The binder covers a surface of a bacterial DUF3013 family protein where an exposed strand runs between acidic residues and a hydrophobic patch on a helix. The binder is a nanobody of 123 residues, and both chains are numbered sequentially, so positions do not follow an antibody numbering scheme.

Target sequence: MKKATMLTYLEEQLEKHLGDYEVGLDWDRKNHTIEVIVRLYAENNEQVAIDDVDGTLSEEEFIEFEDGLLFYNPQKSVVDDEEYLVTIPYEGKKGLRKAVLDGFIHYLKVVLDEGQSDLLDFLSDETAEVFELHWEPADFEAMIKKVAETEKEQWIAYPSY

Starting nanobody: QVQLQESGGGLVQAGGSLRLSCAASGRTRQLYIVGWFRQAPGKEREFVTAIYLKDGSTNYADSVKGRFTISRDNAKNTAYLQMNSLKPEDTAVYYCAGTVLSSPYSEERFQYWGQGTQVTVSS

The two are predicted to dock like this:
Amino acid sequence: MKKATMLTYLEEQLEKHLGDYEVGLDWDRKNHTIEVIVRLYAENNEQVAIDDVDGTLSEEEFIEFEDGLLFYNPQKSVVDDEEYLVTIPYEGKKGLRKAVLDGFIHYLKVVLDEGQSDLLDFLSDETAEVFELHWEPADFEAMIKKVAETEKEQWIAYPSY
Amino acid sequence: QVQLQESGGGLVQAGGSLRLSCAASGRTRQLYIVGWFRQAPGKEREFVTAIYLKDGSTNYADSVKGRFTISRDNAKNTAYLQMNSLKPEDTAVYYCAGTVLSSPYSEERFQYWGQGTQVTVSS
Repeated sequence: MKKATMLTYLEEQLEKHLGDYEVGLDWDRKNHTIEVIVRLYAENNEQVAIDDVDGTLSEEEFIEFEDGLLFYNPQKSVVDDEEYLVTIPYEGKKGLRKAVLDGFIHYLKVVLDEGQSDLLDFLSDETAEVFELHWEPADFEAMIKKVAETEKEQWIAYPSY
Repeated sequence: QVQLQESGGGLVQAGGSLRLSCAASGRTRQLYIVGWFRQAPGKEREFVTAIYLKDGSTNYADSVKGRFTISRDNAKNTAYLQMNSLKPEDTAVYYCAGTVLSSPYSEERFQYWGQGTQVTVSS
């Protein structure tokens, strides 16, 4: 039986639990990072720029928002924390505890569900000034602890080169 | 949590040139579009130009096409507006604006705004 890696485990769990969202993974082998890329969409109902040139509408029907969440190696990765919603250190080849990855997946669903609602509110509220996703470290840690209560300790390794 | 700061405004003679800069700081990875708007005295703020930061594609208002060029320097998190062949009717406060959304050029879809820089074009 092939052991899961952080990459394959995240890929599987994102599809299983966050399949309603556009979520991707990017493994930067040179910088030793795995990025989770999330996209939110909403209908573009106002002031649509129509650039139809041949009688076919080629307007963008949806407004897109994108953000990133990063797993990094503190000893090897170069990371600008400001560029990500959250950065999460892993422990070299050992990777991360399964409870951390499970907590990440379940909490990310909360973040995206709230974010999708916030995006729709932002687009419909003329007085709204800023849209962004919100990640609360304490809520993340609480989710990890909740998941860990029902799991045996297990580590998910960082993928081999 | 993006901040935008314009610079480069001033007084210039008609036919002259000026280059504005828009420095972005904070969580700049999220920016999809940076653009420029302007507001002349007694008029509504209007779109001038925008650049999509991921692919570099650009759009221009008809009134500035061929005279203005928007560009970017991703390493410095800075967008530039090169204004050539300036006319007195280009006189306005120029605002840099940004959005984390892939939306069209609607003023209400831009979330982050600089404080503006005055451009005055004399006859």

At the outset, CDR1 faces the target's E35, D67 and E83, while CDR3 lies along the strand at I63 to F65 and reaches F122 and L123. All structures are predicted, and every change in binding is a computational model's judgment of those interfaces rather than a measurement. Mutations always refer to the nanobody, and each design is compared with the working design, the best so far.

## Design 1: R29L

R29L in CDR1 is computed to be strongly unfavorable. The arginine forms a salt bridge with the target's E35, and both packs against and hydrogen-bonds to E83. With leucine, no reliable complex is predicted, probably because a short, uncharged side chain cannot satisfy this acidic site.

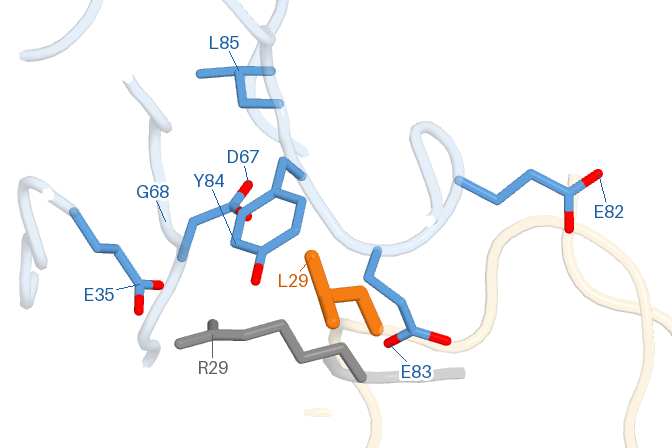
R29L overlaid on the earlier pose near target E35 and E83, with the old side chain gray, the new one orange and target residues blue. Each close-up shows one of several predicted models, with close polar atoms joined by dashes; some don't hold up in repeat predictions, and the text doesn't count them.

## Design 2: S102D

S102D in CDR3 is computed to be essentially neutral. Serine bonds backbone to backbone with the target's E64 and adds a side-chain hydrogen bond. Aspartate keeps only the backbone pairing and brings like charge near target E60 and E64. This tolerance suggests that the main chain matters most here. The mutation is not retained.

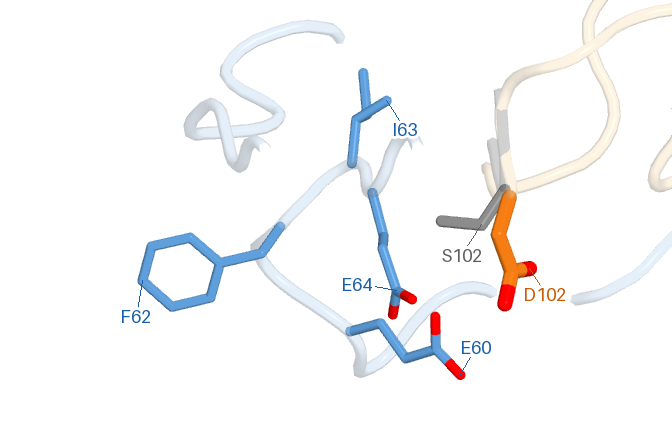
S102D beside target E60 and E64.

## Design 3: Q30L/S103G/Y105M

The combination Q30L/S103G/Y105M is computed to be strongly favorable and becomes the working design. In CDR1, L30 trades a hydrogen bond to the target's D67 for packing on both F65 and D67. In CDR3, G103 gives up packing on target I63 and only grazes E60, while position 105 has no steady contact before or after.

The binder's R27 also gains hydrogen bonds to the backbone of E82 and E83, and its P104 meets target S58. Leucine against an aromatic ring is a plausible source of the gain, but the three contributions cannot be separated.

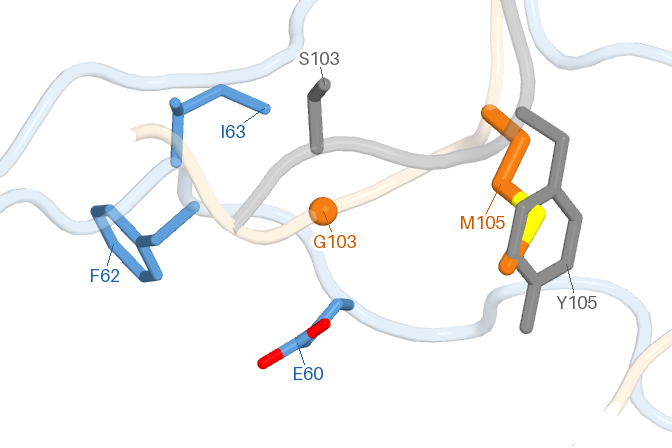
S103G and Y105M, with target E60, F62 and I63.

## Design 4: R27K/R29L/N59H

R27K/R29L/N59H is computed to be highly unfavorable, and its placement on the target becomes uncertain. In the working design, R27 forms a salt bridge with target D67 and bonds to the backbone of E82 and E83, whereas N59 in CDR2 scarcely reaches target D54. The loss of R29, already costly alone, could suffice to explain the result.

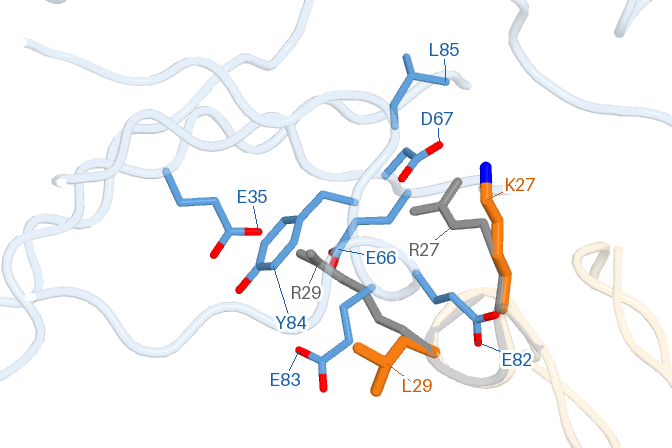
R27K and R29L overlaid on the earlier pose near target E35, D67 and E83.

## Design 5: L101K/P104T/R109F

In CDR3, L101K/P104T/R109F is computed to be very unfavorable, leaving no trustworthy pose. L101 normally sits among the target's I63, F65, L119, F122 and F131, where burying a lysine charge would likely be expensive. The design also replaces P104, which rests on target S58, and R109, which bonds to N44 and packs on L123, so the cost may be shared.

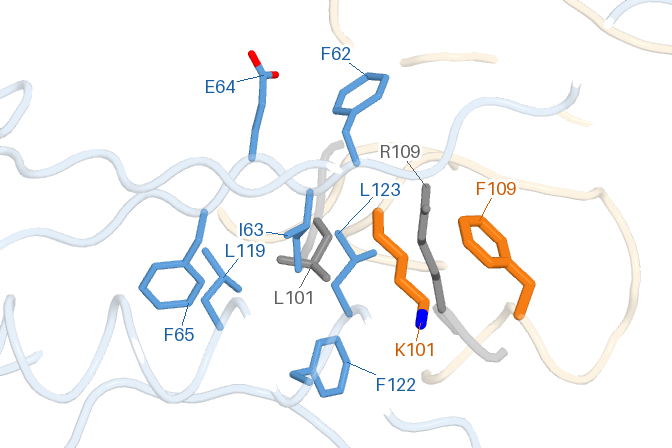
L101K and R109F, with target I63, F65, L119, F122 and L123.

## Design 6: Y32Q

Y32Q in CDR1 is computed to be favorable and joins the working design. Tyrosine packs on and hydrogen-bonds to the target's E64, whereas glutamine makes no lasting contact. The binder's S102 also loses its side-chain bond to the E64 backbone. Lost contacts do not explain a gain, though removing the ring may relieve crowding around the glutamate.

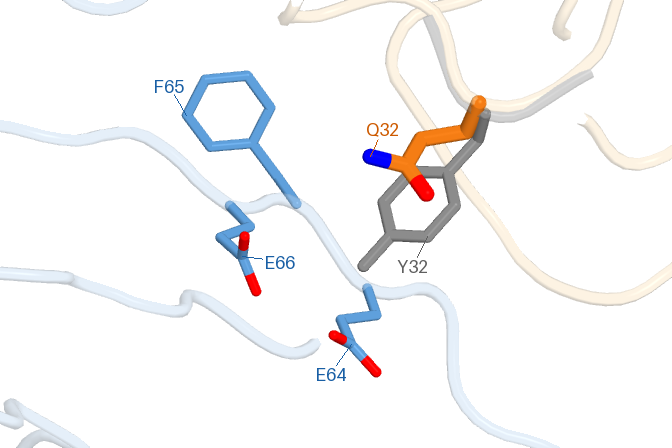
Y32Q beside target E64, F65 and E66.

## Design 7: G26A/G103Y/R109K

The outcome computed for G26A/G103Y/R109K is strongly unfavorable. The nanobody adopts a different pose, in which Y103 packs on target L7 and E11 and hydrogen-bonds to the latter. K109 forms a salt bridge with E11, replacing the arginine's contacts with N44, I63 and L123, while A26 remains peripheral.

A large ring in place of glycine may not fit beside the target's strand, although no mutation is isolated. The new contacts belong to a poorer predicted arrangement.

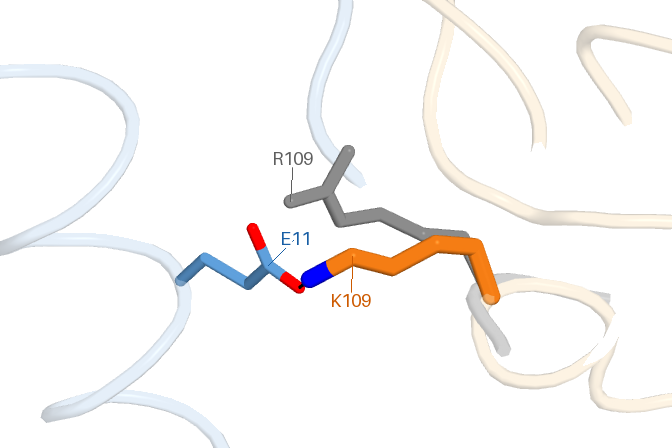
R109K near target E11, with the old binder overlaid on the new pose.

## Design 8: Q32F

Q32F is computed to be unfavorable, and glutamine stays. Phenylalanine restores packing on the target's E64, and the binder's S102 regains its bond to that residue's backbone. Both aromatic residues tried at position 32 thus make more contacts than glutamine yet fare worse, suggesting that a ring is poorly suited to lie against this carboxylate.

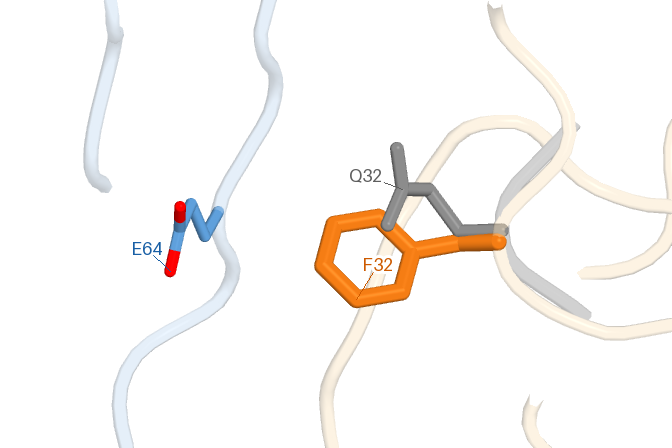
Q32F against target E64.

## Design 9: R27Y/R29V/Y112N

R27Y/R29V/Y112N is computed to be markedly unfavorable, with no dependable pose. It removes both CDR1 salt bridges, to target D67 and E35, along with the CDR3 tyrosine that packs on V130. Neither tyrosine nor valine offers a positive charge, which is the likeliest problem on so acidic a surface.

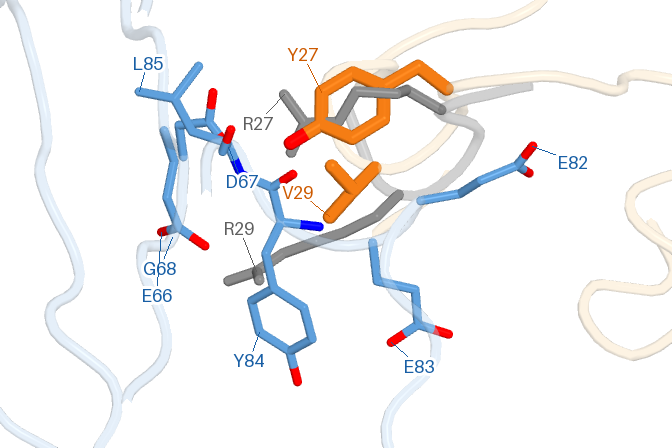
R27Y and R29V overlaid on the earlier pose near target D67, E82 and E83.

## Design 10: R27P/L101F/S102P

R27P/L101F/S102P is likewise computed to be strongly unfavorable, and the model cannot settle on a complex. Each mutation offers a possible reason. P27 cannot form the salt bridge to target D67, F101 may overfill the hydrophobic site around F65 and F122, and P102 lacks the amide hydrogen that could pair with the backbone of E64.

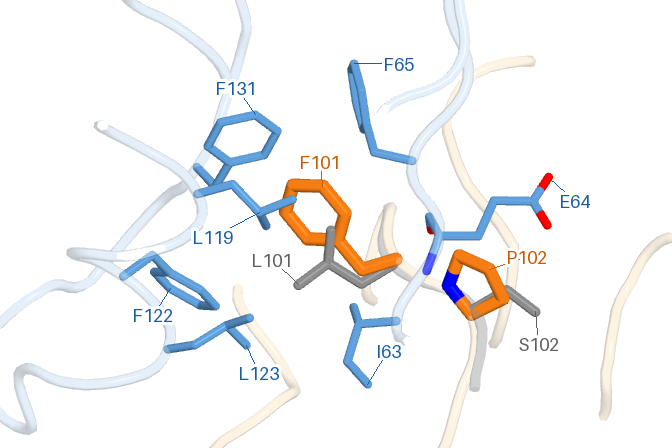
L101F and S102P overlaid on the earlier pose near target E64, F65 and F122.

## Design 11: S57A/S102Y/Q111M

S57A/S102Y/Q111M is computed to be favorable, and all three mutations are carried forward. Position 57 in CDR2 has no steady contact in either form, and Y102 preserves the backbone pairing with target E64. In CDR3, M111 keeps the glutamine's packing on target F122 and V130 and exchanges a hydrogen bond to F131 for packing against it. The binder's Q1 also comes to rest on target E132.

A flexible, nonpolar methionine seems well matched to this patch, but the gain belongs to the set.

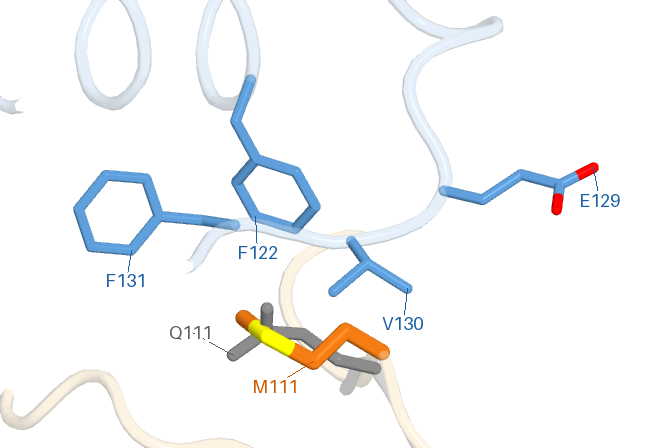
Q111M among target F122, V130 and F131.

## Design 12: G26N/Y52R/E108Y

G26N/Y52R/E108Y is computed to be unfavorable. Replacing E108 in CDR3 removes a like charge near the target's E46, but neither Y108 nor R52 in CDR2 finds a steady partner, and N26 only brushes target E82 and E83.

Elsewhere in the binder, R27 rearranges its bonds to those two residues, R29 loses its bond to the E83 backbone, and Q1 leaves E132. A disturbance of CDR1 may outweigh any relief of repulsion.

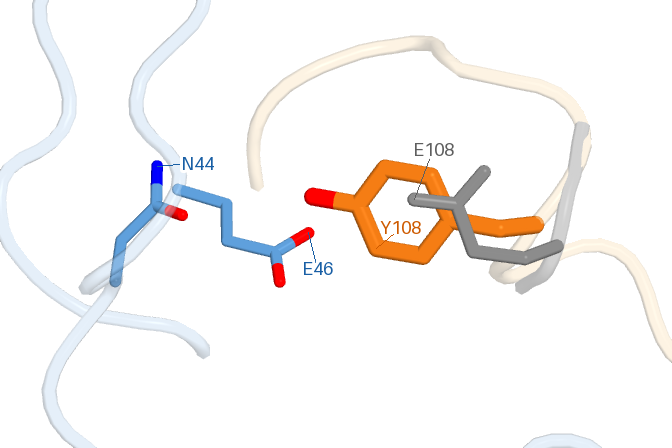
E108Y near target N44 and E46.

## Design 13: G26R/L30F/P104Y

For G26R/L30F/P104Y, the change is computed to be severely unfavorable, and no convincing pose emerges. All three side chains grow, at sites where G26 grazes target E82, L30 packs on F65 and D67, and P104 lies on E60. Crowding or altered loop shape could be responsible, despite the added positive charge near an acidic surface.

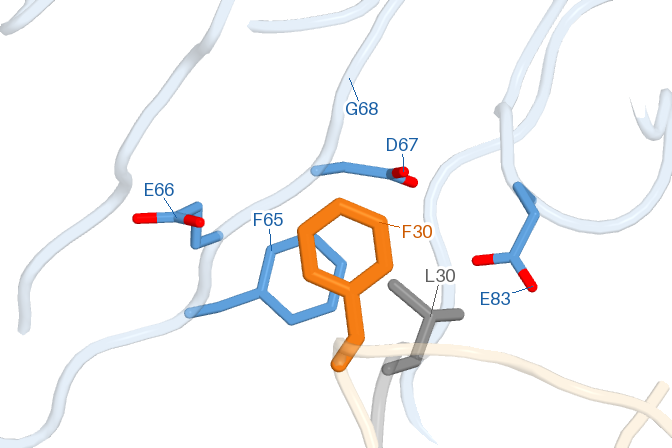
L30F overlaid on the earlier pose near target F65 and D67.

## Design 14: Y112S

Y112S in CDR3 is computed to make little difference and is not adopted. Serine loses the tyrosine's packing on target V130, and the binder's R29 drops its bond to the E83 backbone. Both contacts appear dispensable, which points to the arginine mutations as the main cause of the loss in design 9.

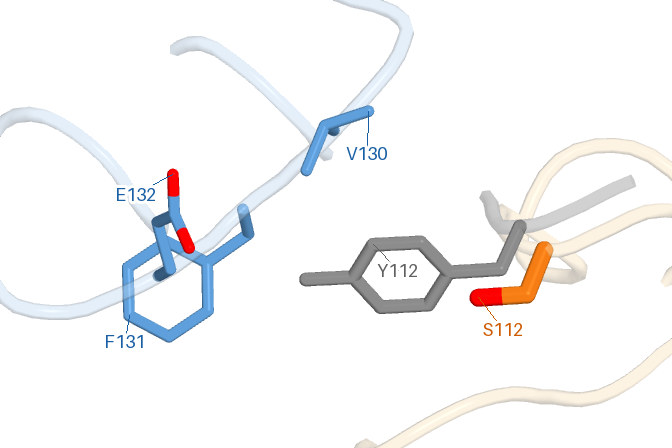
Y112S beside target V130, F131 and E132.

## Design 15: R27I

On its own, R27I is computed to be strongly unfavorable, with no reliable binding mode. R27 forms a salt bridge with target D67, hydrogen-bonds to the backbone of E82, E83 and Y84, and packs on Y84. Isoleucine offers neither charge nor side-chain hydrogen bonds, so nonpolar packing alone seems unable to replace this network.

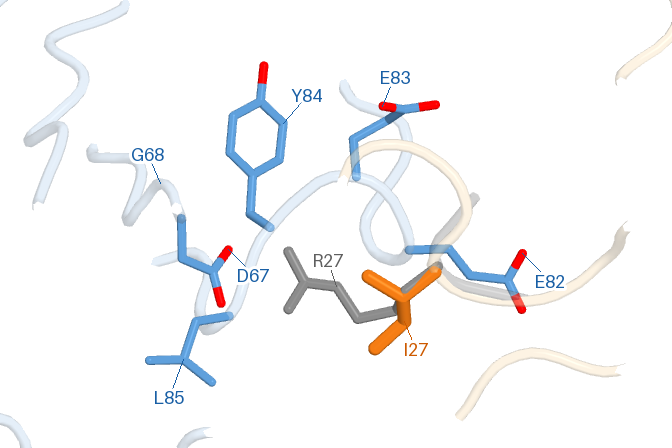
R27I overlaid on the earlier pose near target D67, E82, E83 and Y84.

## Design 16: R27K/R29K/L30E

R27K/R29K/L30E is computed to be very unfavorable, and its pose is unresolved. The lysines preserve the charges facing target D67 and E35 but lack arginine's broad array of hydrogen-bond donors. Meanwhile, E30 puts an acid where leucine packs on target F65 and D67. Since that alone could be disruptive, the design does not establish whether lysine can stand in for arginine.

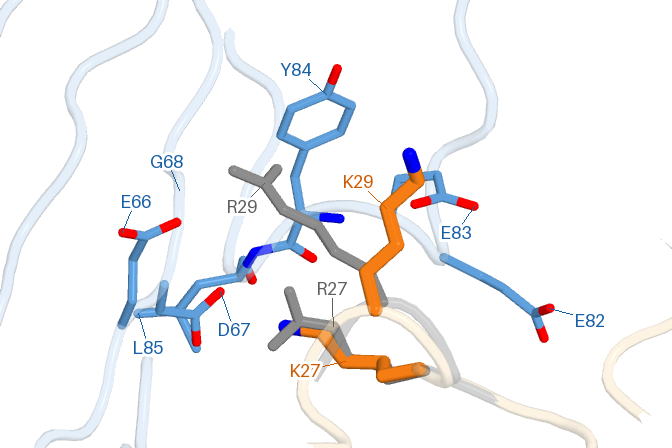
R27K and R29K overlaid on the earlier pose near target D67, E82 and E83.

## What the target asks of a binder

The best overall is design 11, which carries Q30L/Y32Q/S57A/S102Y/S103G/Y105M/Q111M. Its interface is confidently modelled, and its predicted binding is much better than that of the starting nanobody.

Final nanobody: QVQLQESGGGLVQAGGSLRLSCAASGRTRLLQIVGWFRQAPGKEREFVTAIYLKDGATNYADSVKGRFTISRDNAKNTAYLQMNSLKPEDTAVYYCAGTVLYGPMSEERFMYWGQGTQVTVSS

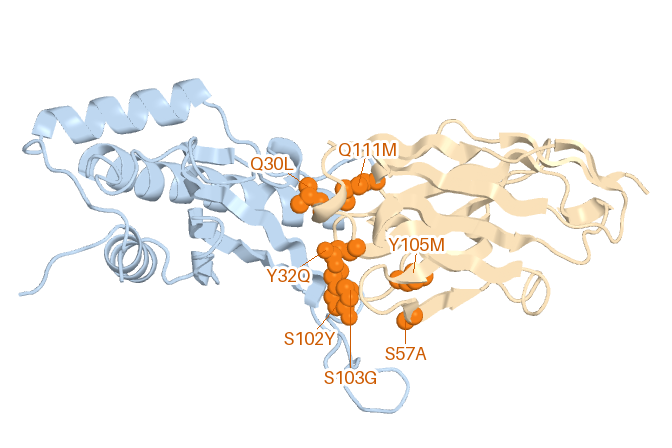
The final complex, with the target pale blue, the binder pale orange and side chains that differ from the start as orange spheres.

The predictions favor arginine at binder positions 27 and 29, paired with the target's D67 and E35 and bonding to its backbone around E83. This is the firmest lesson, because replacing either alone with a hydrophobic residue carries a large computed penalty.

They also favor moderately sized nonpolar side chains on the hydrophobic surface: L30 and V100 on target F65, L101 among I63, F65, L119 and F122, and M111 on F122, V130 and F131. Binder R109 links this region to target N44. Support for these choices comes from contacts and combined mutations, so it is less direct.

Along the target's strand, position 102 accepts varied side chains that keep its backbone pairing with E64, position 32 does better with glutamine than with an aromatic ring, and position 112 tolerates serine. Beyond removing the CDR1 arginines, the combined designs caution against charge or added bulk at positions 30 and 101, proline at 102, and large rings at 103 and 104.